The target is shikimate kinase from Eubacteriales: MKNIVLVGFMGSGKSSIGHRLARKLGYQFVDTDYAIEEVTGLTVEQIFAKHGIKRFRGEEVLLVSKLADKEGVVIATGGGLVLNSQNVEKLQQNGIFICLQASPETICKRVKNKRTRPLLARGNLKEKVIKLLQERKDAYDMADLTISTDHLEPDDIVKIIYKFLLERGVIHGNHSG

The starting binder is a 65-residue, four-helix miniprotein: MIKRKDLDYVEEIFINGDYELFKAVAKAIIDENGVSKETFLEELYEFSGIDEEIKKMFKKFLDEI

Here is the predicted structure of the unmutated complex.
């Protein structure tokens, strides 16, 4: 059984989609940021505040090494995890990568913070989102499937992923007998 | 020098609207690199462009750390 690795911009729905997909497949679900919080006993915010960037990135590397040895896990990656090419290379050894892509407009609509939403609507911050997504183009270029989520509900996205996995022979449509 | 990937990460957090995490990560970047808040703020201003509300928000957040 291969792992399913969800990548994409923060707020693209990786954790929500990942949790639904794992339920549908009968796979274990791991959100990498949450897993680090469980192992350390600290929130991500607390790790940065008390121990810094190097400690958090180290926790990501350790977690990735453990996950690379597993099978049948849906992995929702934290926003910075795949910017480390070594993390990507390890996960690629037994993983199918799925990029959840959203347009800058869709990202703006999905932000619920009342102070941030108006800034995104003015278009100035939207242009910076475009630039940031362009800079991440190569980081997501490894994906085996890229799904534009712009006009899709979570269940529709899960159906698309499920069909892709069937067509690739990663999973089978029949349940165990 | 501040790594581009670390700036990308904190900018993404700001876009997502998690301002407490933004402040924690910003402080960690400043401390790790031994830069001034002013130097880090200049990097963020390149991200924000000339939007005055965003610049005020960044300055306020950095004053709080």
């Amino acid at each position: 059984m291969k792992n399913i690795v969800l990548v994409g911009f923060m707020g693209s729905g990786k954790s929500s989609i990942g949790h639904r997909l794992a339920r549908k497949l009968g796979y274990q679900f791991v959100d990498t940021d949450y897993a680090i919080e469980e192992v350390t006993g600290l929130t991500v915010e607390q790790i940065f505040a008390k121990h810094g960037i190097k400690r958090f990135r180290g926790e990501e590397v350790l977690l990735v090494s453990k996950l690379a040895d597993k099978e049948g896990v849906v992995i929702a990656t934290g926003g910075g995890l795949v910017l480390n090419s070594q993390n990507v290379e390890k996960l690629q050894q037994n993983g199918i990568f799925i990029c959840l892509q959203a347009s800058p407009e869709t990202i703006c609509k999905r932000v619920k913070n009342k102070r941030t939403r108006p800034l995104l609507a003015r278009g100035n911050l939207k242009e910076k989102v475009i630039k940031l997504l362009q800079e991440r183009k190569d980081a997501y270029d490894m994906a085996d499937l890229t799904i534009s989520t712009d006009h899709l509900e979570p269940d529709d996205i899960v159906k698309i992923i499920y069909k892709f996995l069937l067509e690739r022979g990663v999973i089978h449509g029949n349940h165990s007998g | 020098m501040i790594k581009r990937k670390d700036l990308d990460y904190v900018e993404e957090i700001f876009i997502n609207g998690d301002y407490e995490l933004f402040k924690a990560v910003a402080k960690a970047i400043i401390d790790e690199n031994g830069v001034s808040k002013e130097t880090f703020l200049e990097e963020l201003y390149e991200f924000s462009g000339i939007d005055e509300e965003i610049k005020k928000m960044f300055k306020k957040f950095l004053d709080e750390i």

The binder's first helix lies against target Phe9, Met10, Arg57, Gly79 and Arg136. Its second follows the target from Val44 to Lys54, while the third and fourth approach target Leu119, Leu125 and Lys128. All structures and outcomes here are unverified predictions from a model, not measurements. Each design makes replacements in the parent sequence, meaning the best binder so far.

The first design puts lysine in place of Glu20, which sits on the second helix near the like charge of target Glu45. Predicted binding is stronger, and this becomes the parent sequence. Lys20 rests against target Glu45, and the gain probably comes from removing the repulsion between two acids.

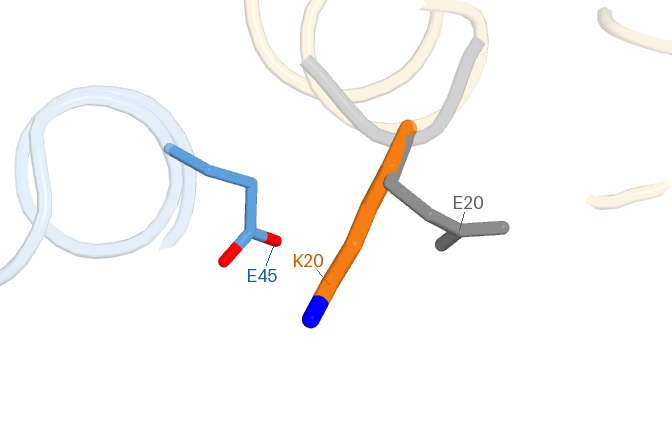
Lysine in place of Glu20 beside target Glu45, with the old side chain gray, the new one orange and the target blue. Here and below, any dashes link polar atoms that lie close in one sampled model; some don't hold up in repeat predictions, and the text doesn't count them.

Next come leucine in place of Tyr19, valine in place of Leu21 and arginine in place of Phe47. Tyr19 touches target Asn113 and Arg115 and hydrogen-bonds to Thr116, Leu21 covers target Val44 and Glu45, and Phe47 has no consistent partner. The design comes out far behind in the prediction and is dropped. The model cannot place this binder reliably, so no contacts explain the loss.

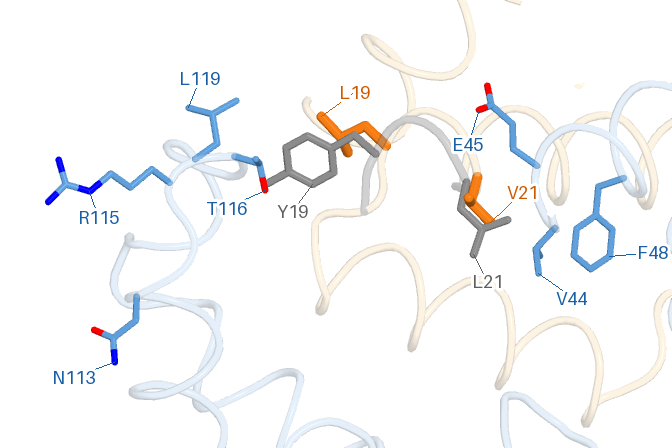
Valine in place of Leu21 and leucine in place of Tyr19, with target Val44, Glu45, Asn113 and Thr116.

Serine in place of Asp8 is combined with aspartate in place of Glu11 and glutamate in place of Met57. Asp8 lies near target Glu135 and has a backbone hydrogen bond to Arg136, Glu11 grazes target Leu132, and Met57 touches target Arg115 and Leu119. This design is predicted to bind more tightly, and all three replacements are kept. Ser8 adds a hydrogen bond to target Arg136, Asp11 forms a salt bridge with target Lys128, and Glu57 only brushes target Leu119. Binder Arg4 also pairs with target Glu135. Better charge matching along the first helix is a likely cause, though no replacement is tested alone.

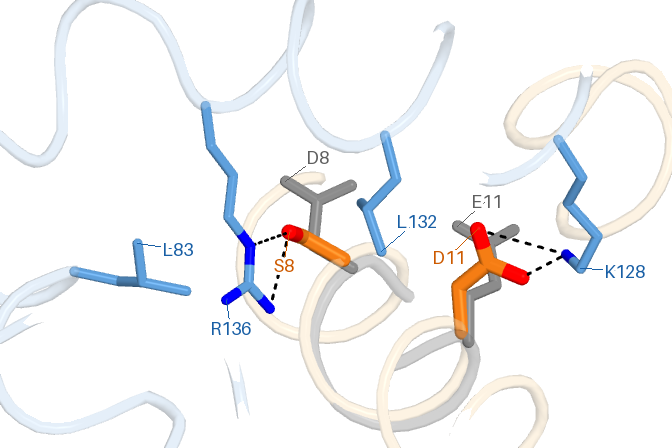
Serine in place of Asp8 and aspartate in place of Glu11, with target Lys128, Leu132 and Arg136.

Another design has asparagine in place of Tyr9, methionine in place of Tyr19 and tryptophan in place of Glu57. Tyr9 nestles against target Phe48, Arg57, Gly79 and Gly80, while the other two skim the target's Thr116 to Leu120 loop. Predicted binding is much weaker, so the parent sequence stays. Met19 and Trp57 both reach target Thr116, but Asn9 hardly meets the target. Losing the large ring at position 9 may be the main cost.

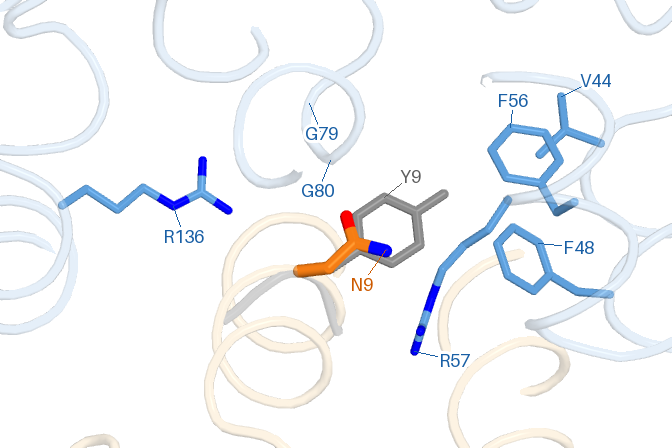
Asparagine in place of Tyr9, with target Phe48, Arg57, Gly79 and Gly80.

Phenylalanine in place of Val25 enlarges a second-helix side chain that touches target Phe48. The replacement is predicted to weaken binding greatly and is discarded. Phe25 contacts target Phe48 and Ile53, but binder Asp6 loses target Ile53 and binder Tyr9 loses target Arg57. The ring seems to crowd its neighbours away from their partners.

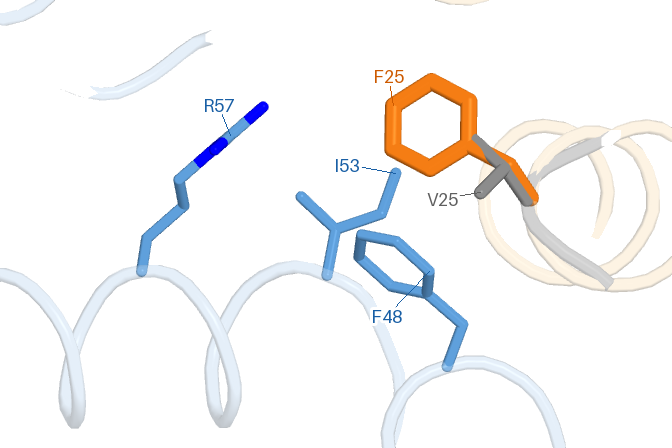
Phenylalanine in place of Val25, with target Phe48, Ile53 and Arg57.

Leucine in place of Glu12 comes with valine in place of Ile13. Both old residues touch target Met10, and Glu12 also contacts target Phe9, hydrogen-bonds to the Met10 backbone and forms a salt bridge with Arg136. The pair falls behind in the prediction and is not kept. Leu12 lies against target Phe9, Met10, Gly79 and Leu132, while Val13 makes no lasting contact. Nonpolar packing apparently does not repay the lost polar bonds.

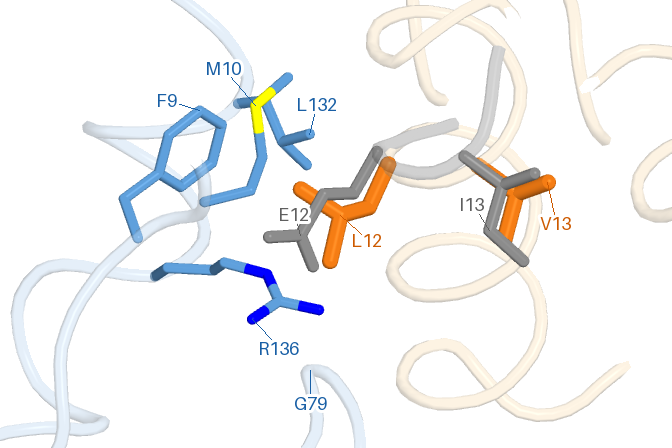
Leucine in place of Glu12 and valine in place of Ile13, with target Phe9, Met10 and Arg136.

Alanine in place of Glu12 changes that same partner of target Met10 and Arg136 on its own. Predicted binding is weaker, and the glutamate stays. Ala12 touches only target Phe9. With binder Ile13 intact, this points to the glutamate itself, probably through its salt bridge and hydrogen bond.

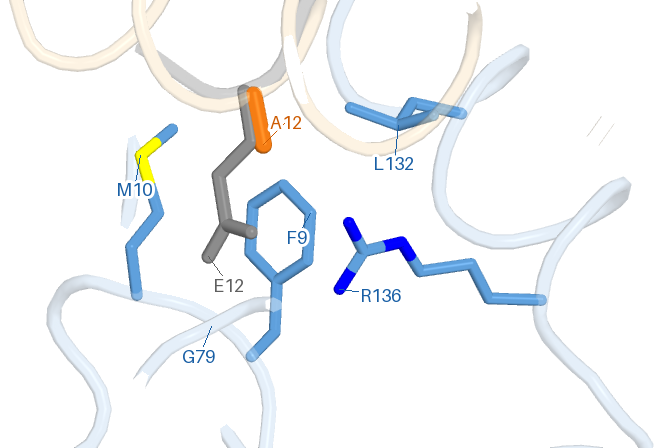
Alanine in place of Glu12, with target Phe9, Met10 and Arg136.

The next design carries glycine in place of Ser48 and tryptophan in place of Phe58. Ser48 lightly touches target Lys128 and Lys131, and Phe58 leans on the same Lys128. It comes out ahead in the prediction and becomes the parent sequence. The Gly48 backbone hydrogen-bonds to target Lys128, which Trp58 only grazes. Binder Ile50 gains target Asn124, and binder Ile54 gains target Leu120. The two replacements may together let this side of the binder settle closer.

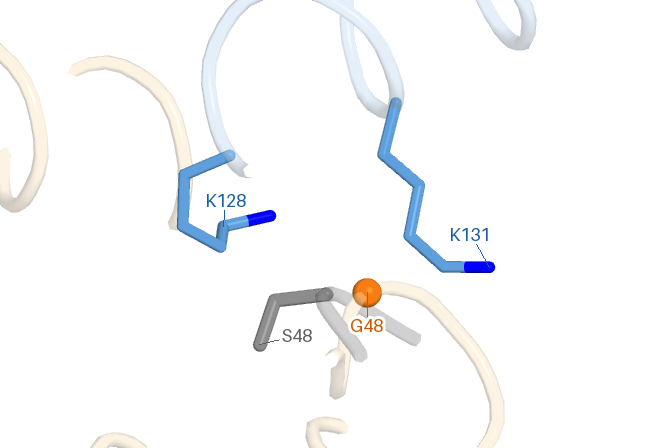
Glycine in place of Ser48, with target Lys128 and Lys131.

Valine in place of Ser8, leucine in place of Asp11 and lysine in place of Glu32 follow. Ser8 hydrogen-bonds to target Arg136, and the two acids form salt bridges with target Lys128 and Lys54, respectively. The design is predicted to bind far more weakly and is set aside. Val8 and Leu11 both meet target Leu132 and Lys32 touches target Ile53, but those polar bonds are gone. The target's basic side chains seem to need polar or acidic partners.

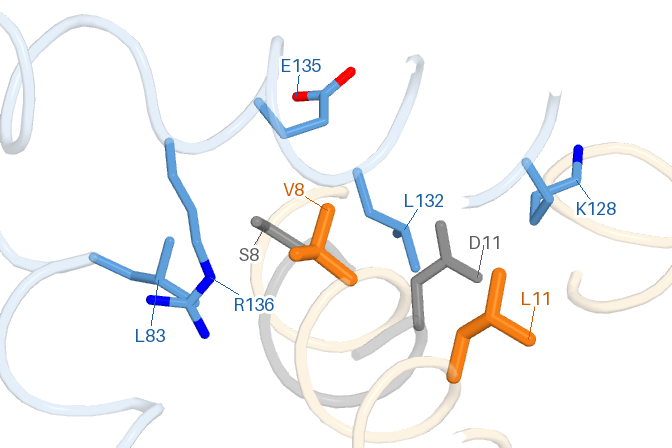
Valine in place of Ser8 and leucine in place of Asp11, with target Lys128, Leu132 and Arg136.

Threonine in place of Ser8 joins phenylalanine in place of Tyr9 and alanine in place of Glu32. On the target, the serine engages Arg136, the tyrosine Phe48, Arg57 and Gly79, and the glutamate Ile53 and Lys54. Predicted binding is weaker, leaving the parent sequence as it is. Thr8 and Phe9 preserve the old contacts, whereas Ala32 gives up the salt bridge to target Lys54. That loss may contribute, but the other replacements could also carry a cost.

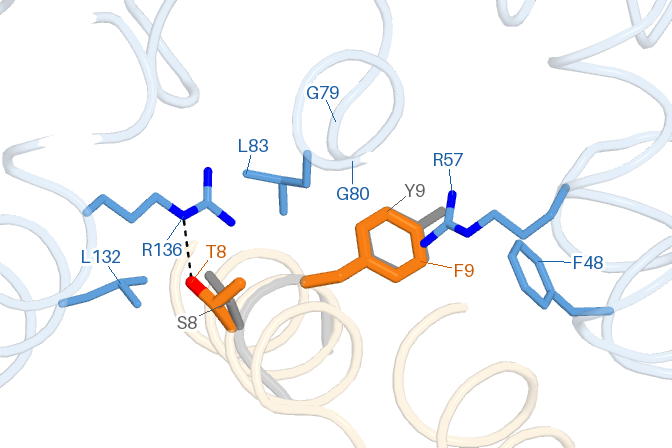
Phenylalanine in place of Tyr9 and threonine in place of Ser8, with target Phe48, Arg57 and Arg136.

Asparagine in place of Arg4 is paired with valine in place of Ile15. Arg4 forms a salt bridge with target Glu135, and Ile15 touches target Lys128, Val129 and Leu132. Predicted binding is about the same, and neither is adopted. Asn4 has no stable partner, while Val15 contacts target Phe9, Lys128 and Leu132 and makes a backbone hydrogen bond to Arg117. Gains and losses may cancel.

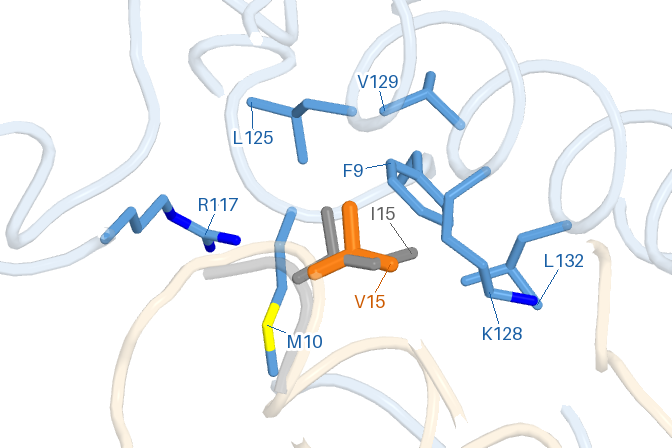
Valine in place of Ile15, with target Phe9, Arg117, Lys128 and Leu132.

Then come tryptophan in place of Ala24 and tyrosine in place of both Ile50 and Phe61. Ala24 faces target Glu45 and Ala49, Ile50 sits among target Asn124, Glu127, Lys128 and Lys131, and Phe61 touches target Leu119. The prediction puts this design far behind, and it is dropped. Trp24 retains only target Ala49, and neither tyrosine holds a contact. The larger side chains probably do not fit the available space.

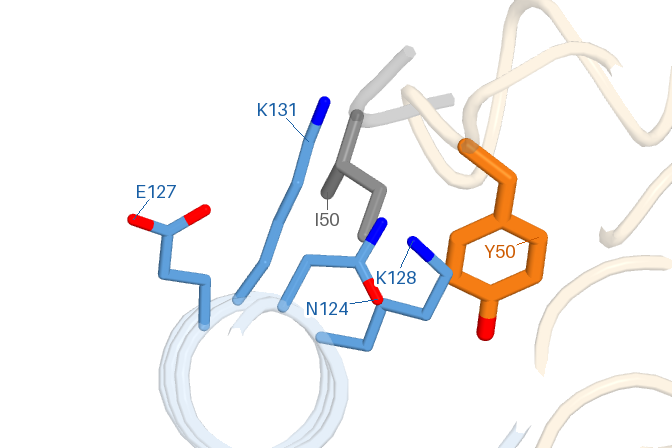
Tyrosine in place of Ile50, with target Asn124, Glu127, Lys128 and Lys131.

Methionine in place of Asp6 and glutamate in place of Ala28 alter two neighbours of target Ile53, the alanine also touching target Gly52. Together they are predicted to weaken binding sharply and are not kept. No dependable bound arrangement emerges, so the cause is uncertain, though glutamate may be too large for the alanine's spot.

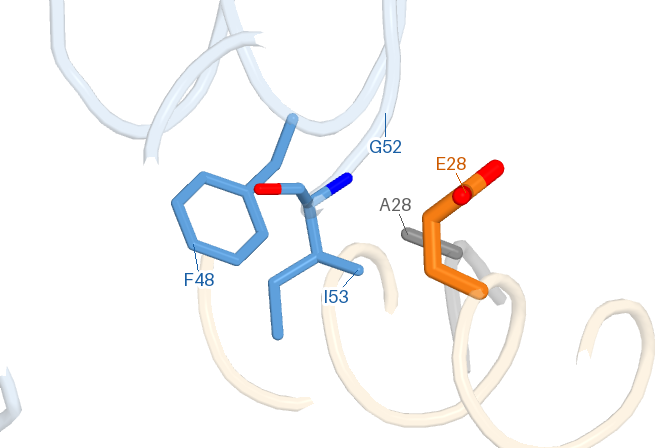
Glutamate in place of Ala28, with target Phe48, Gly52 and Ile53.

Phenylalanine in place of Tyr19 removes a hydroxyl from a residue that now touches target Thr116, Pro118 and Leu119 and hydrogen-bonds to the Leu119 backbone. The design comes out roughly level in the prediction, and the tyrosine remains. Phe19 shifts to target Asn113 and Arg117, suggesting that this loop can accommodate a ring in more than one way.

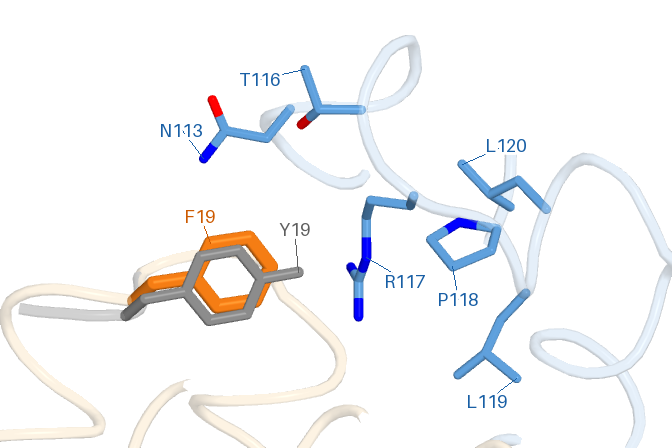
Phenylalanine in place of Tyr19, with target Asn113, Thr116, Arg117 and Leu119.

Threonine in place of Tyr9 comes with glutamine in place of Gly17 and tyrosine in place of Gly48. Tyr9 contacts target Phe48, Arg57 and Gly79, Gly17 skims target Thr116, and the Gly48 backbone bonds to target Lys128. Predicted binding is much weaker, and the parent sequence stands. Thr9 hydrogen-bonds to target Arg57, Gln17 engages target Val111, Thr116 and Pro118, and Tyr48 rests on target Lys128. These contacts apparently cannot make up for the lost ring packing and backbone bond.

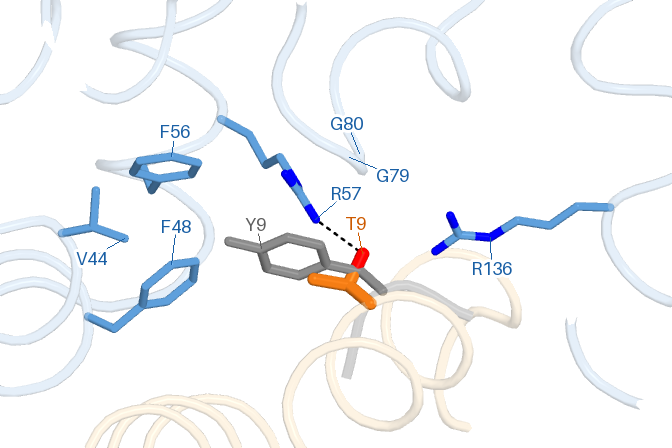
Threonine in place of Tyr9, with target Phe48, Arg57 and Gly79.

Phenylalanine in place of Tyr9 now appears alone, at the position facing target Phe48, Arg57 and Gly79. The design is predicted to bind more weakly, so the tyrosine is retained. The new ring touches the same residues. The hydroxyl therefore seems to matter, although the contacts do not show why.

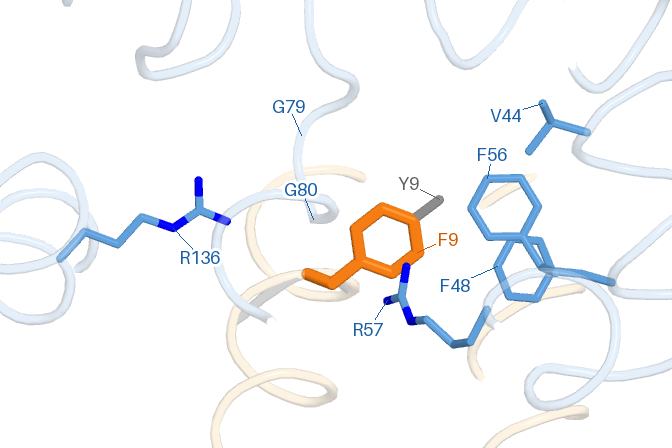
Phenylalanine in place of Tyr9, with target Phe48, Arg57 and Gly79.

The best design overall is predicted to bind much more tightly than the start, and carries Ser8, Asp11, Lys20, Gly48, Glu57 and Trp58: MIKRKDLSYVDEIFINGDYKLFKAVAKAIIDENGVSKETFLEELYEFGGIDEEIKKEWKKFLDEI

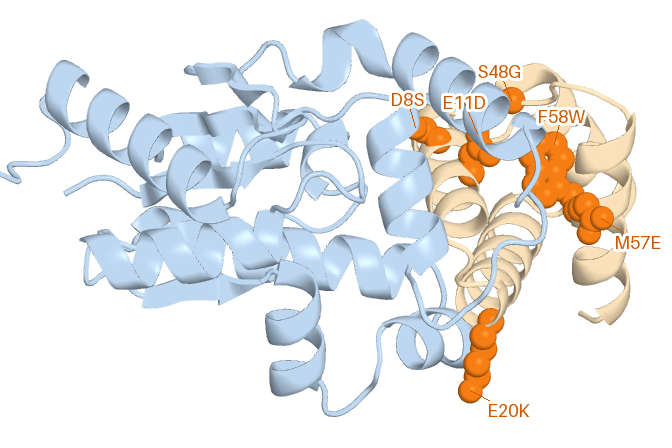
The final complex, with the target pale blue, the binder pale orange and side chains that differ from the start as orange spheres.

The predictions favor a binder anchored by its first helix, with tyrosine at position 9 against target Phe48, Arg57 and Gly79, and glutamate at 12 linking the target's Met10 backbone and Arg136. Single replacements support both, as they do lysine over glutamate at 20, beside target Glu45, and valine over phenylalanine at 25, on target Phe48.

Combined replacements give less direct support to a small hydrogen-bonding residue at binder position 8, acids at 11 and 32 for target Lys128 and Lys54, and glycine at 48 together with tryptophan at 58. They also favor keeping alanine at 24 and 28 and isoleucine at 50. Position 19 accepts phenylalanine, and positions 4 and 15 jointly accept asparagine and valine. The changes to avoid, by these predictions, are placing acids beside target Glu45 or Glu135, trading polar bonds for nonpolar contact, and adding bulk where the second helix already lies close to the target.